# Editing a minibinder against an F420-non-reducing hydrogenase subunit

The target is a bacterial F420-non-reducing hydrogenase iron-sulfur subunit D domain-containing protein: MAEDEKNKNPEIVGFACSYCTFKASEMAGSLRMKYPEGVKLIQVPCSSRVDPAFVIKAIVEGADGVFVAGCHPGDCHFIKGNYYTRRKIAALKEMFNIFSMKEKLRLFWVSAAEARRFVEKVTDMYNDIKEKKNEG

The starting binder has 72 residues: SSREEMKEKLIDFFTELYDLANDAIKKLGDDDDELSDEELPKIIEKFLNEYLDKNKEEFKTLISSLEYLNNR

A model of the two together, with the target as the first chain:
């Protein structure tokens, strides 16, 4: 029973921008907003600095999902960083899509003040992936 | 050991595919910011499928390894 539940609980790796989404996650913690324990955050200077190899390695090592999260378009600390991120994630998603793994990778735009949006996005992803694991 | 070797080969395989997809996007134009969320995936999928069709014997073992990992 407990082992079956463990196998059904997703493990998600999230790469979160220091200036935006990681701060939103800290605010969520301060406001005692809960999100699933299976979500592991990794702080990055900008979403555009997330090497595709980081995403690929996480998936191959067994992560059930990966998200990359950064500033809203136009709000990026590095001006065009989120446009580079959009293209990079699109390429990764379509690569994964050929192997029916498109759902494992998501891109979120979450500013530092949007703690509730952060919690909603990661919880929705977690629940979607958990539902898919239960179908298998 | 052989599981870790399989993972390393899969990482290399995915990285090569990603590089091809990224190169395909760059060849479509200088201002790909204007490509819609609908158009971009179709273009990438087309290039990746063409590459895999031309090279499928070379990657057959790695694709089987991915199916094993994905289904377990």
């Amino acid at each position: 029973m407990a082992e079956d539940e463990k196998n059904k609980n997703p493990e998600i790796v999230g790469f979160a921008c220091s200036y935006c989404t990681f701060k939103a996650s800290e605010m969520a913690g301060s406001l005692r907003m809960k999100y699933p324990e299976g979500v592991k955050l990794i702080q990055v200077p900008c979403s555009s600095r997330v090497d595709p190899a980081f995403v690929i390695k996480a998936i191959v090592e067994g992560a059930d999902g990966v998200f990359v999260a950064g500033c809203h378009p136009g709000d990026c600390h590095f001006i065009k960083g989120n446009y580079y991120t959009r293209r990079k994630i699109a390429a990764l998603k379509e690569m994964f899509n050929i192997f029916s793994m498109k759902e494992k990778l998501r891109l979120f735009w979450v500013s530092a003040a949007e703690a509730r949006r952060f919690v909603e996005k990661v919880t929705d992803m977690y629940n979607d992936i958990k539902e898919k694991k239960n179908e298998g | 050991s052989s599981r870790e070797e399989m993972k390393e080969k899969l990482i290399d395989f995915f990285t090569e595919l990603y590089d091809l997809a990224n190169d395909a996007i760059k060849k479509l134009g200088d201002d790909d910011d204007e490509l819609s969320d609908e158009e971009l995936p179709k273009i990438i999928e087309k290039f990746l499928n063409e590459y895999l069709d031309k090279n499928k014997e070379e990657f057959k073992t790695l694709i089987s390894s991915l199916e094993y990992l994905n289904n377990r």

The site is helical. Target I56, V60, A91, L92, M95, F96, I98 and F99 form a hydrophobic surface, bordered by charged E61, R86, R87 and E94. The binder meets it with three helices and the loop after helix 1. All structures here are computed, and every outcome is judged from those models rather than measured.

## Y18K + E45R

Problem: What do positive charges in binder helices 1 and 2 do?

Solution: Y18K + E45R ranks far worse than the start. Binder Y18 lies against target P52, K88, A91 and L92, while E45 sits near the like-charged target E94. The edited binder cannot be placed reliably. A charge in the tyrosine's largely nonpolar niche may be costly, but the edits are not separated.

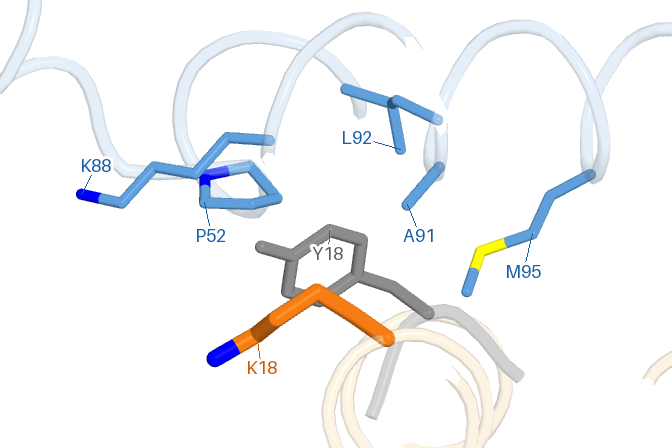
Y18K near target P52, K88, A91 and L92, with the old side chain gray, the new one orange and target residues blue. These views use one predicted model apiece and draw its polar contacts as dashes; only those that persist from model to model count as bonds in the text.

## D37Q + P41Y

Problem: How do a loop glutamine and a helix 2 tyrosine fare?

Solution: D37Q + P41Y is predicted to be deleterious. Binder D37 forms a salt bridge with target R86, and P41 rests on target E94. Glutamine lacks the charge and tyrosine adds bulk, but with the new pose uncertain, neither can be singled out.

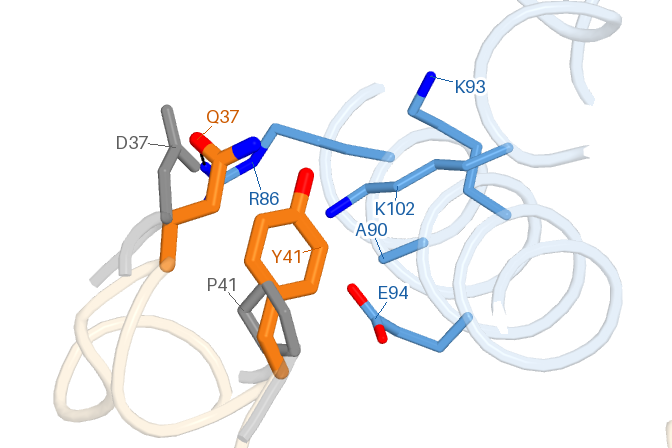
D37Q + P41Y near target R86, A90 and E94.

## F14I

Problem: Can isoleucine replace phenylalanine in binder helix 1?

Solution: F14I ranks worse. Binder F14 nestles among target I56, V60, M95, F96 and F99, and the variant has no dependable pose. The shorter, branched isoleucine probably leaves this hollow underfilled.

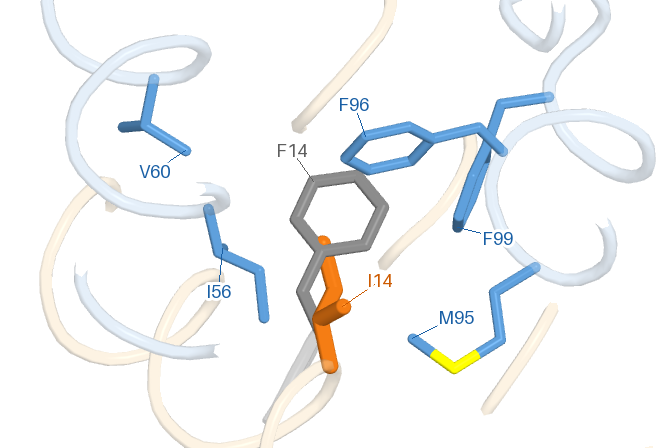
F14I among target I56, V60, M95, F96 and F99.

## Y18I + D33M

Problem: What follows from aliphatic side chains at binder positions 18 and 33?

Solution: The prediction for Y18I + D33M is deleterious. The edits remove the ring beside target P52 and L92 and the loop aspartate touching target Y83. No trustworthy placement emerges, and either edit could be responsible.

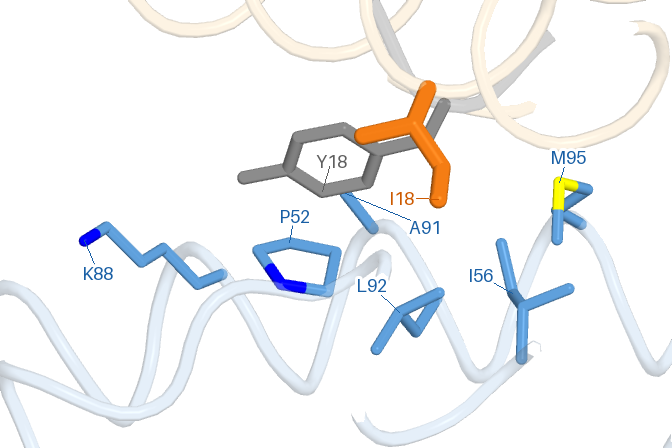
Y18I near target P52, K88, A91 and L92.

## E45I + N70P

Problem: What happens when binder helices 2 and 3 each lose a polar residue?

Solution: E45I + N70P is predicted to be neutral. Binder I45 leans on target E94, removing a like-charge pairing. Position 70 goes from grazing target F99, M101 and K104 to grazing G62 and D64. Binder G29 gains a backbone hydrogen bond to target R87, and binder L69 meets target M101, without net benefit.

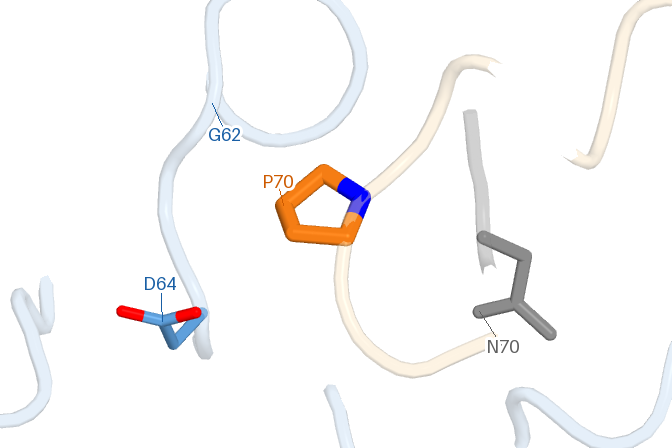
N70P near target G62 and D64, with the old binder overlaid on the new pose.

## N70W

Problem: Does a large ring near the binder's C-terminus matter?

Solution: N70W ranks about level with the start. Tryptophan settles against target I59 and M101, where asparagine makes only glancing contact. Added contact at this edge need not improve a design.

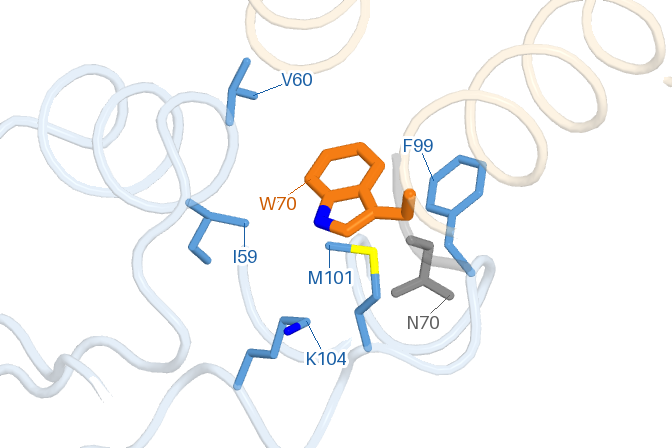
N70W near target I59, F99 and M101.

## F14L + Y18V

Problem: Can aliphatic residues replace two rings in binder helix 1?

Solution: F14L + Y18V ranks worse. The original rings cover the target from V60 and F99 across to P52 and A91, and the variant's position is unresolved. As with F14I, lost volume is a plausible cause.

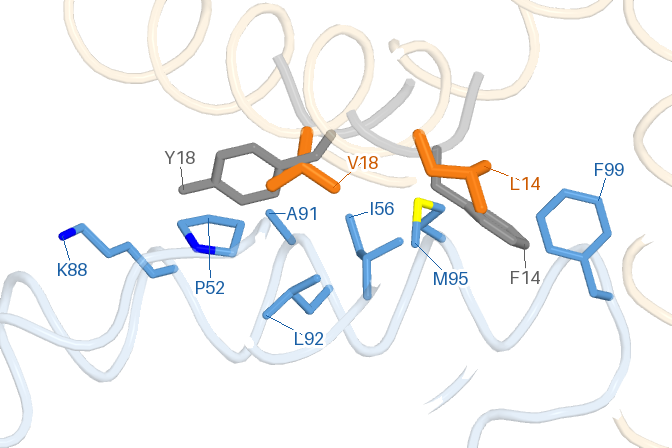
F14L + Y18V near target P52, I56, L92, M95 and F99.

## D37E + I63L

Problem: What do conservative edits in the binder's loop and helix 3 achieve?

Solution: D37E + I63L comes out neutral in the prediction. Binder L63 meets target F99 more fully than isoleucine does, but E37 only brushes target R86, losing the salt bridge. Binder A21 also leaves target A91. These changes may offset one another.

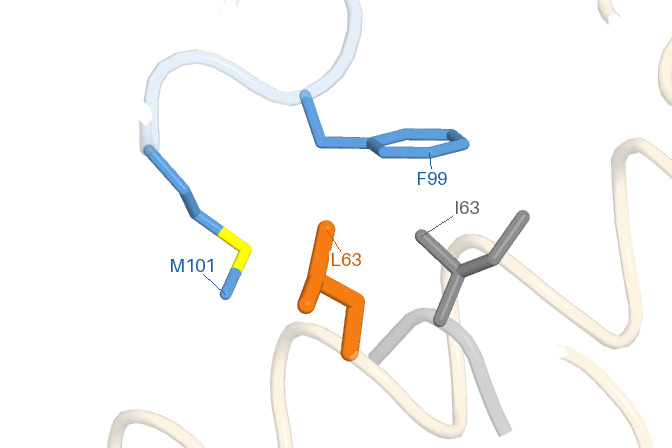
I63L near target F99 and M101, with the old binder overlaid on the new pose.

## D33E + I63N

Problem: How do a longer loop acid and a helix 3 amide compare?

Solution: D33E + I63N leaves the ranking essentially unchanged. Binder position 33 trades contact with target Y83 for a salt bridge to target K80, and N63 rests against target F99. An exposed salt bridge competes with water, so it may add little.

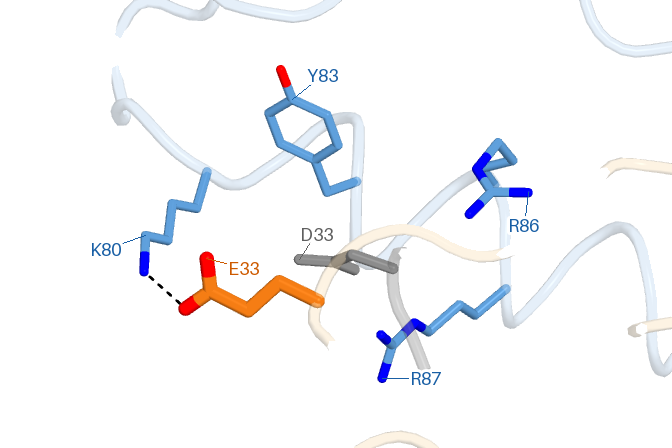
D33E near target K80 and Y83.

## L52V

Problem: What does shortening a leucine in binder helix 2 do?

Solution: L52V is predicted to be neutral. Valine still reaches target I98, suggesting some freedom in size here, and binder L40 gains contact with target R87.

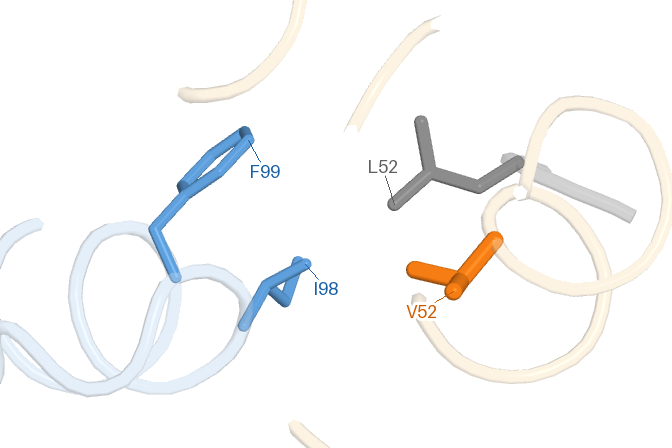
L52V near target I98 and F99.

## L10Q + L17V

Problem: What comes of replacing two leucines in binder helix 1?

Solution: With L10Q + L17V, the ranking hardly moves. Binder Q10 still touches target V60, while V17 keeps target M95 but loses F99. These positions flanking binder F14 seem more tolerant than F14 itself.

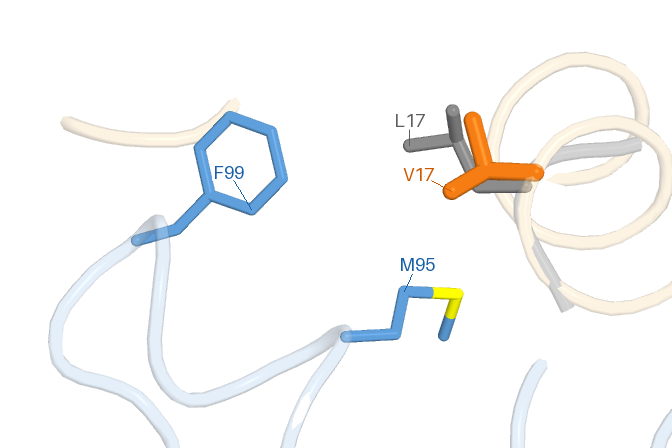
L17V near target M95 and F99.

## N22Q + P41S

Problem: How do polar replacements in binder helices 1 and 2 fare?

Solution: N22Q + P41S has a neutral predicted effect. Binder S41 keeps proline's contact with target E94 and adds a hydrogen bond to it. Binder Q22 only skims target R87 and A91, much as asparagine skims A91.

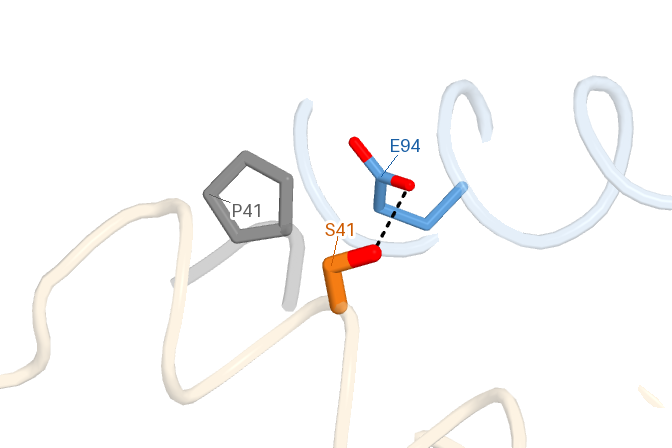
P41S beside target E94.

## N49V

Problem: Does valine suit position 49 in binder helix 2?

Solution: N49V ranks much the same as the start. Asparagine only grazes target I98 and valine makes no lasting contact, so this position appears peripheral.

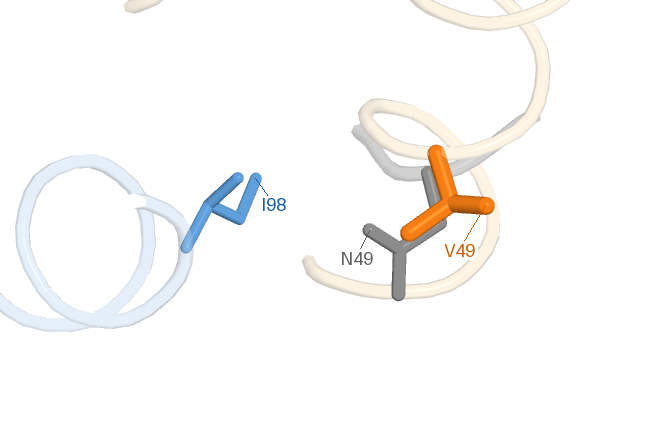
N49V near target I98.

## Y18I + L35Q

Problem: How does isoleucine at binder position 18 fare alongside a loop glutamine?

Solution: Y18I + L35Q is predicted to be deleterious, with no reliable pose. Binder L35 hydrogen-bonds to target R86 through its backbone, which glutamine could also do. Both Y18I pairs rank worse, pointing toward the ring lost beside target L92 without isolating it.

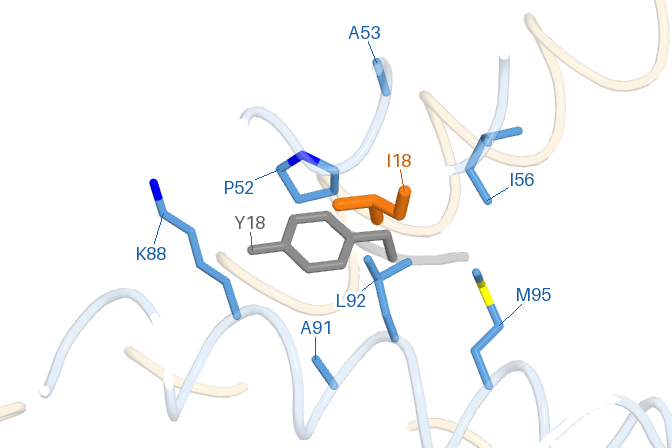
Y18I near target P52, A53, A91 and L92.

## Y18R

Problem: Can arginine stand in for the binder's Y18?

Solution: Y18R ranks far worse, and its placement is uncertain. This lone edit shows that the position matters. Charge probably suits the niche of target P52, A91 and L92 poorly, especially beside target K88. The isoleucine and valine designs suggest that ring shape counts too.

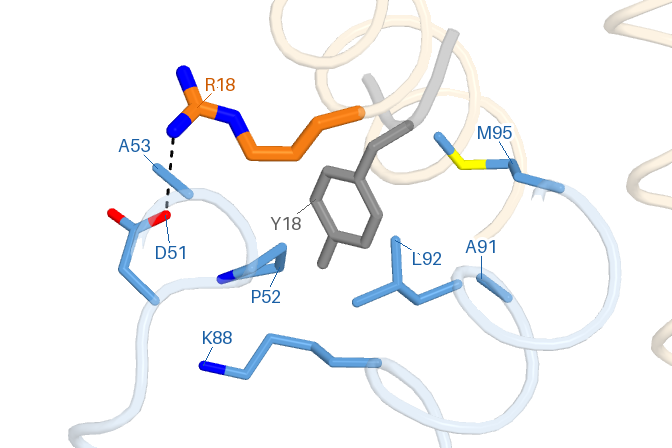
Y18R near target P52, K88, A91 and L92.

## L66N

Problem: What does a polar residue in place of a helix 3 leucine do?

Solution: L66N is predicted to be beneficial and replaces the start as the best design so far. Binder L66 lies on target F99 and M101, whereas N66 hydrogen-bonds to the backbone of target V60. Binder K7 and N70 bond to that backbone too, and N70 meets target G62. Target E61 loses both its salt bridge with binder K7 and its like-charged neighbour, binder E4. The gain may reflect this wider rearrangement.

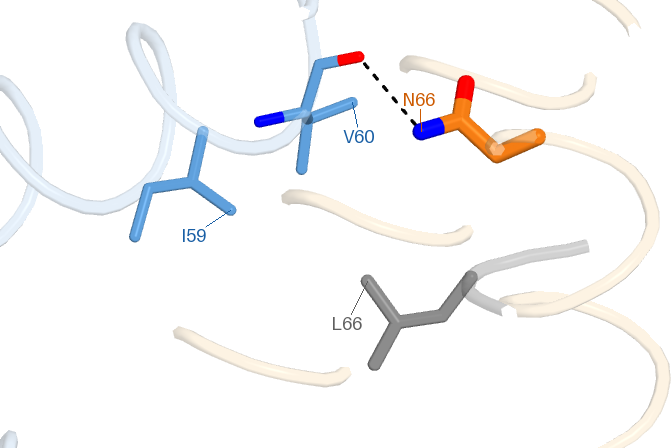
L66N near target I59 and V60, with the old binder overlaid on the new pose.

## A21I + I63K

Problem: With L66N kept, what do edits at binder positions 21 and 63 do?

Solution: A21I + I63K ranks better, becoming the best design so far. Binder I21 extends alanine's contact with target A91 to M95, plausibly filling hydrophobic space. Binder K63 keeps target F99 but gives up M101. The pose shifts: binder F13 gains target I98, and binder L17 loses target F99. Binder K7 and N66 lose their bonds to target V60, while K7 and E4 return to target E61. Neither edit can claim the gain alone.

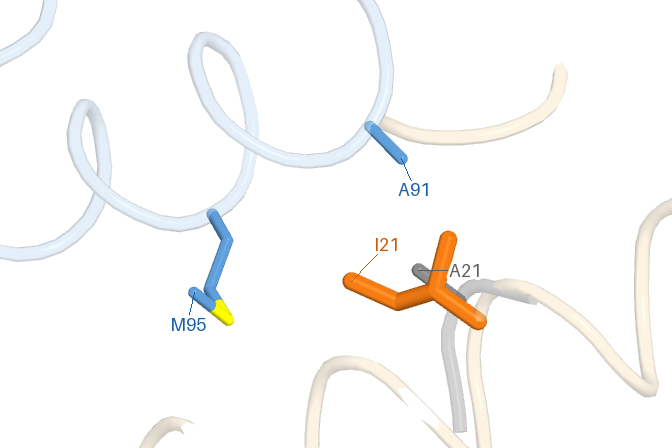
A21I beside target A91 and M95.

## N22E + F59Y

Problem: Building on L66N + A21I + I63K, what do an added acid and hydroxyl do?

Solution: N22E + F59Y is predicted to be beneficial and is carried forward. Binder E22 turns a faint contact with target R87 into a salt bridge. Binder Y59 keeps phenylalanine's packing against target I98 and F99 and adds a hydrogen bond to the I98 backbone. Either or both may help.

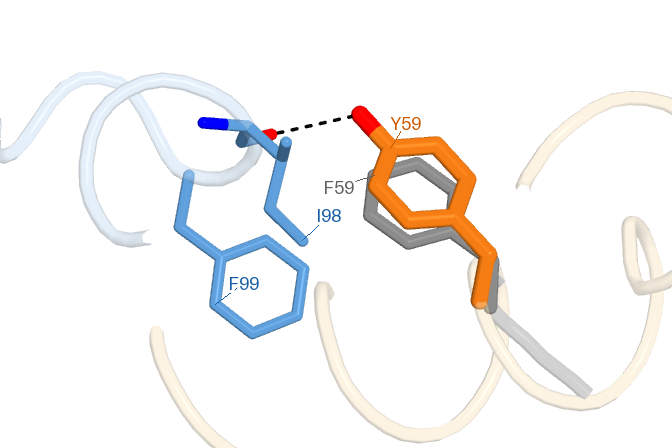
F59Y beside target I98 and F99.

## A21I + N22E + F59Y + I63K + L66N

The best design overall carries these five edits and ranks far better than the start, with a confidently predicted interface: SSREEMKEKLIDFFTELYDLIEDAIKKLGDDDDELSDEELPKIIEKFLNEYLDKNKEEYKTLKSSNEYLNNR

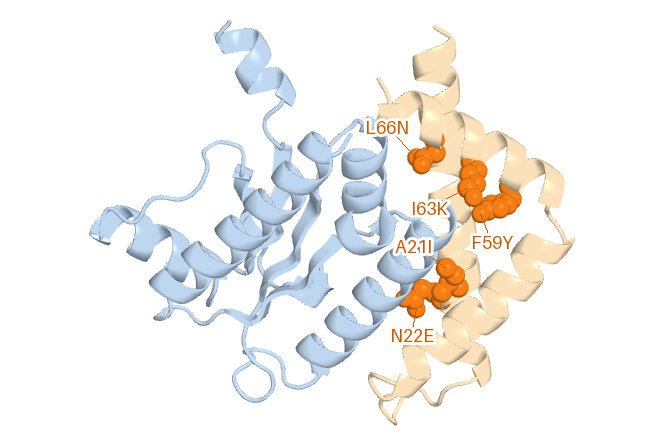
The final complex, with the target pale blue, the binder pale orange and side chains that differ from the start as orange spheres.

## What this target wants

The predictions favor an aromatic core: binder F14 among target I56, V60, M95, F96 and F99, and binder Y18 against target P52, A91 and L92. Around it, binder I11, I44 and L48 supply hydrophobic packing, though none is edited here. The favored design adds a larger hydrophobe at binder position 21, over target A91 and M95.

At the rim, the models favor polar groups with partners: binder E22 with target R87, and binder Y59 with the target I98 backbone. These edits arrive together, so their shares are unknown. Only L66N helps in isolation, yet N66 ends up against target F99 and M101 without its hydrogen bond to V60, leaving the reason open.

The predictions argue against shrinking binder F14 or replacing Y18, especially with a positive charge. Binder positions 49, 52 and 70 tolerate the edits tried, and an extra contact alone does not ensure a better rank.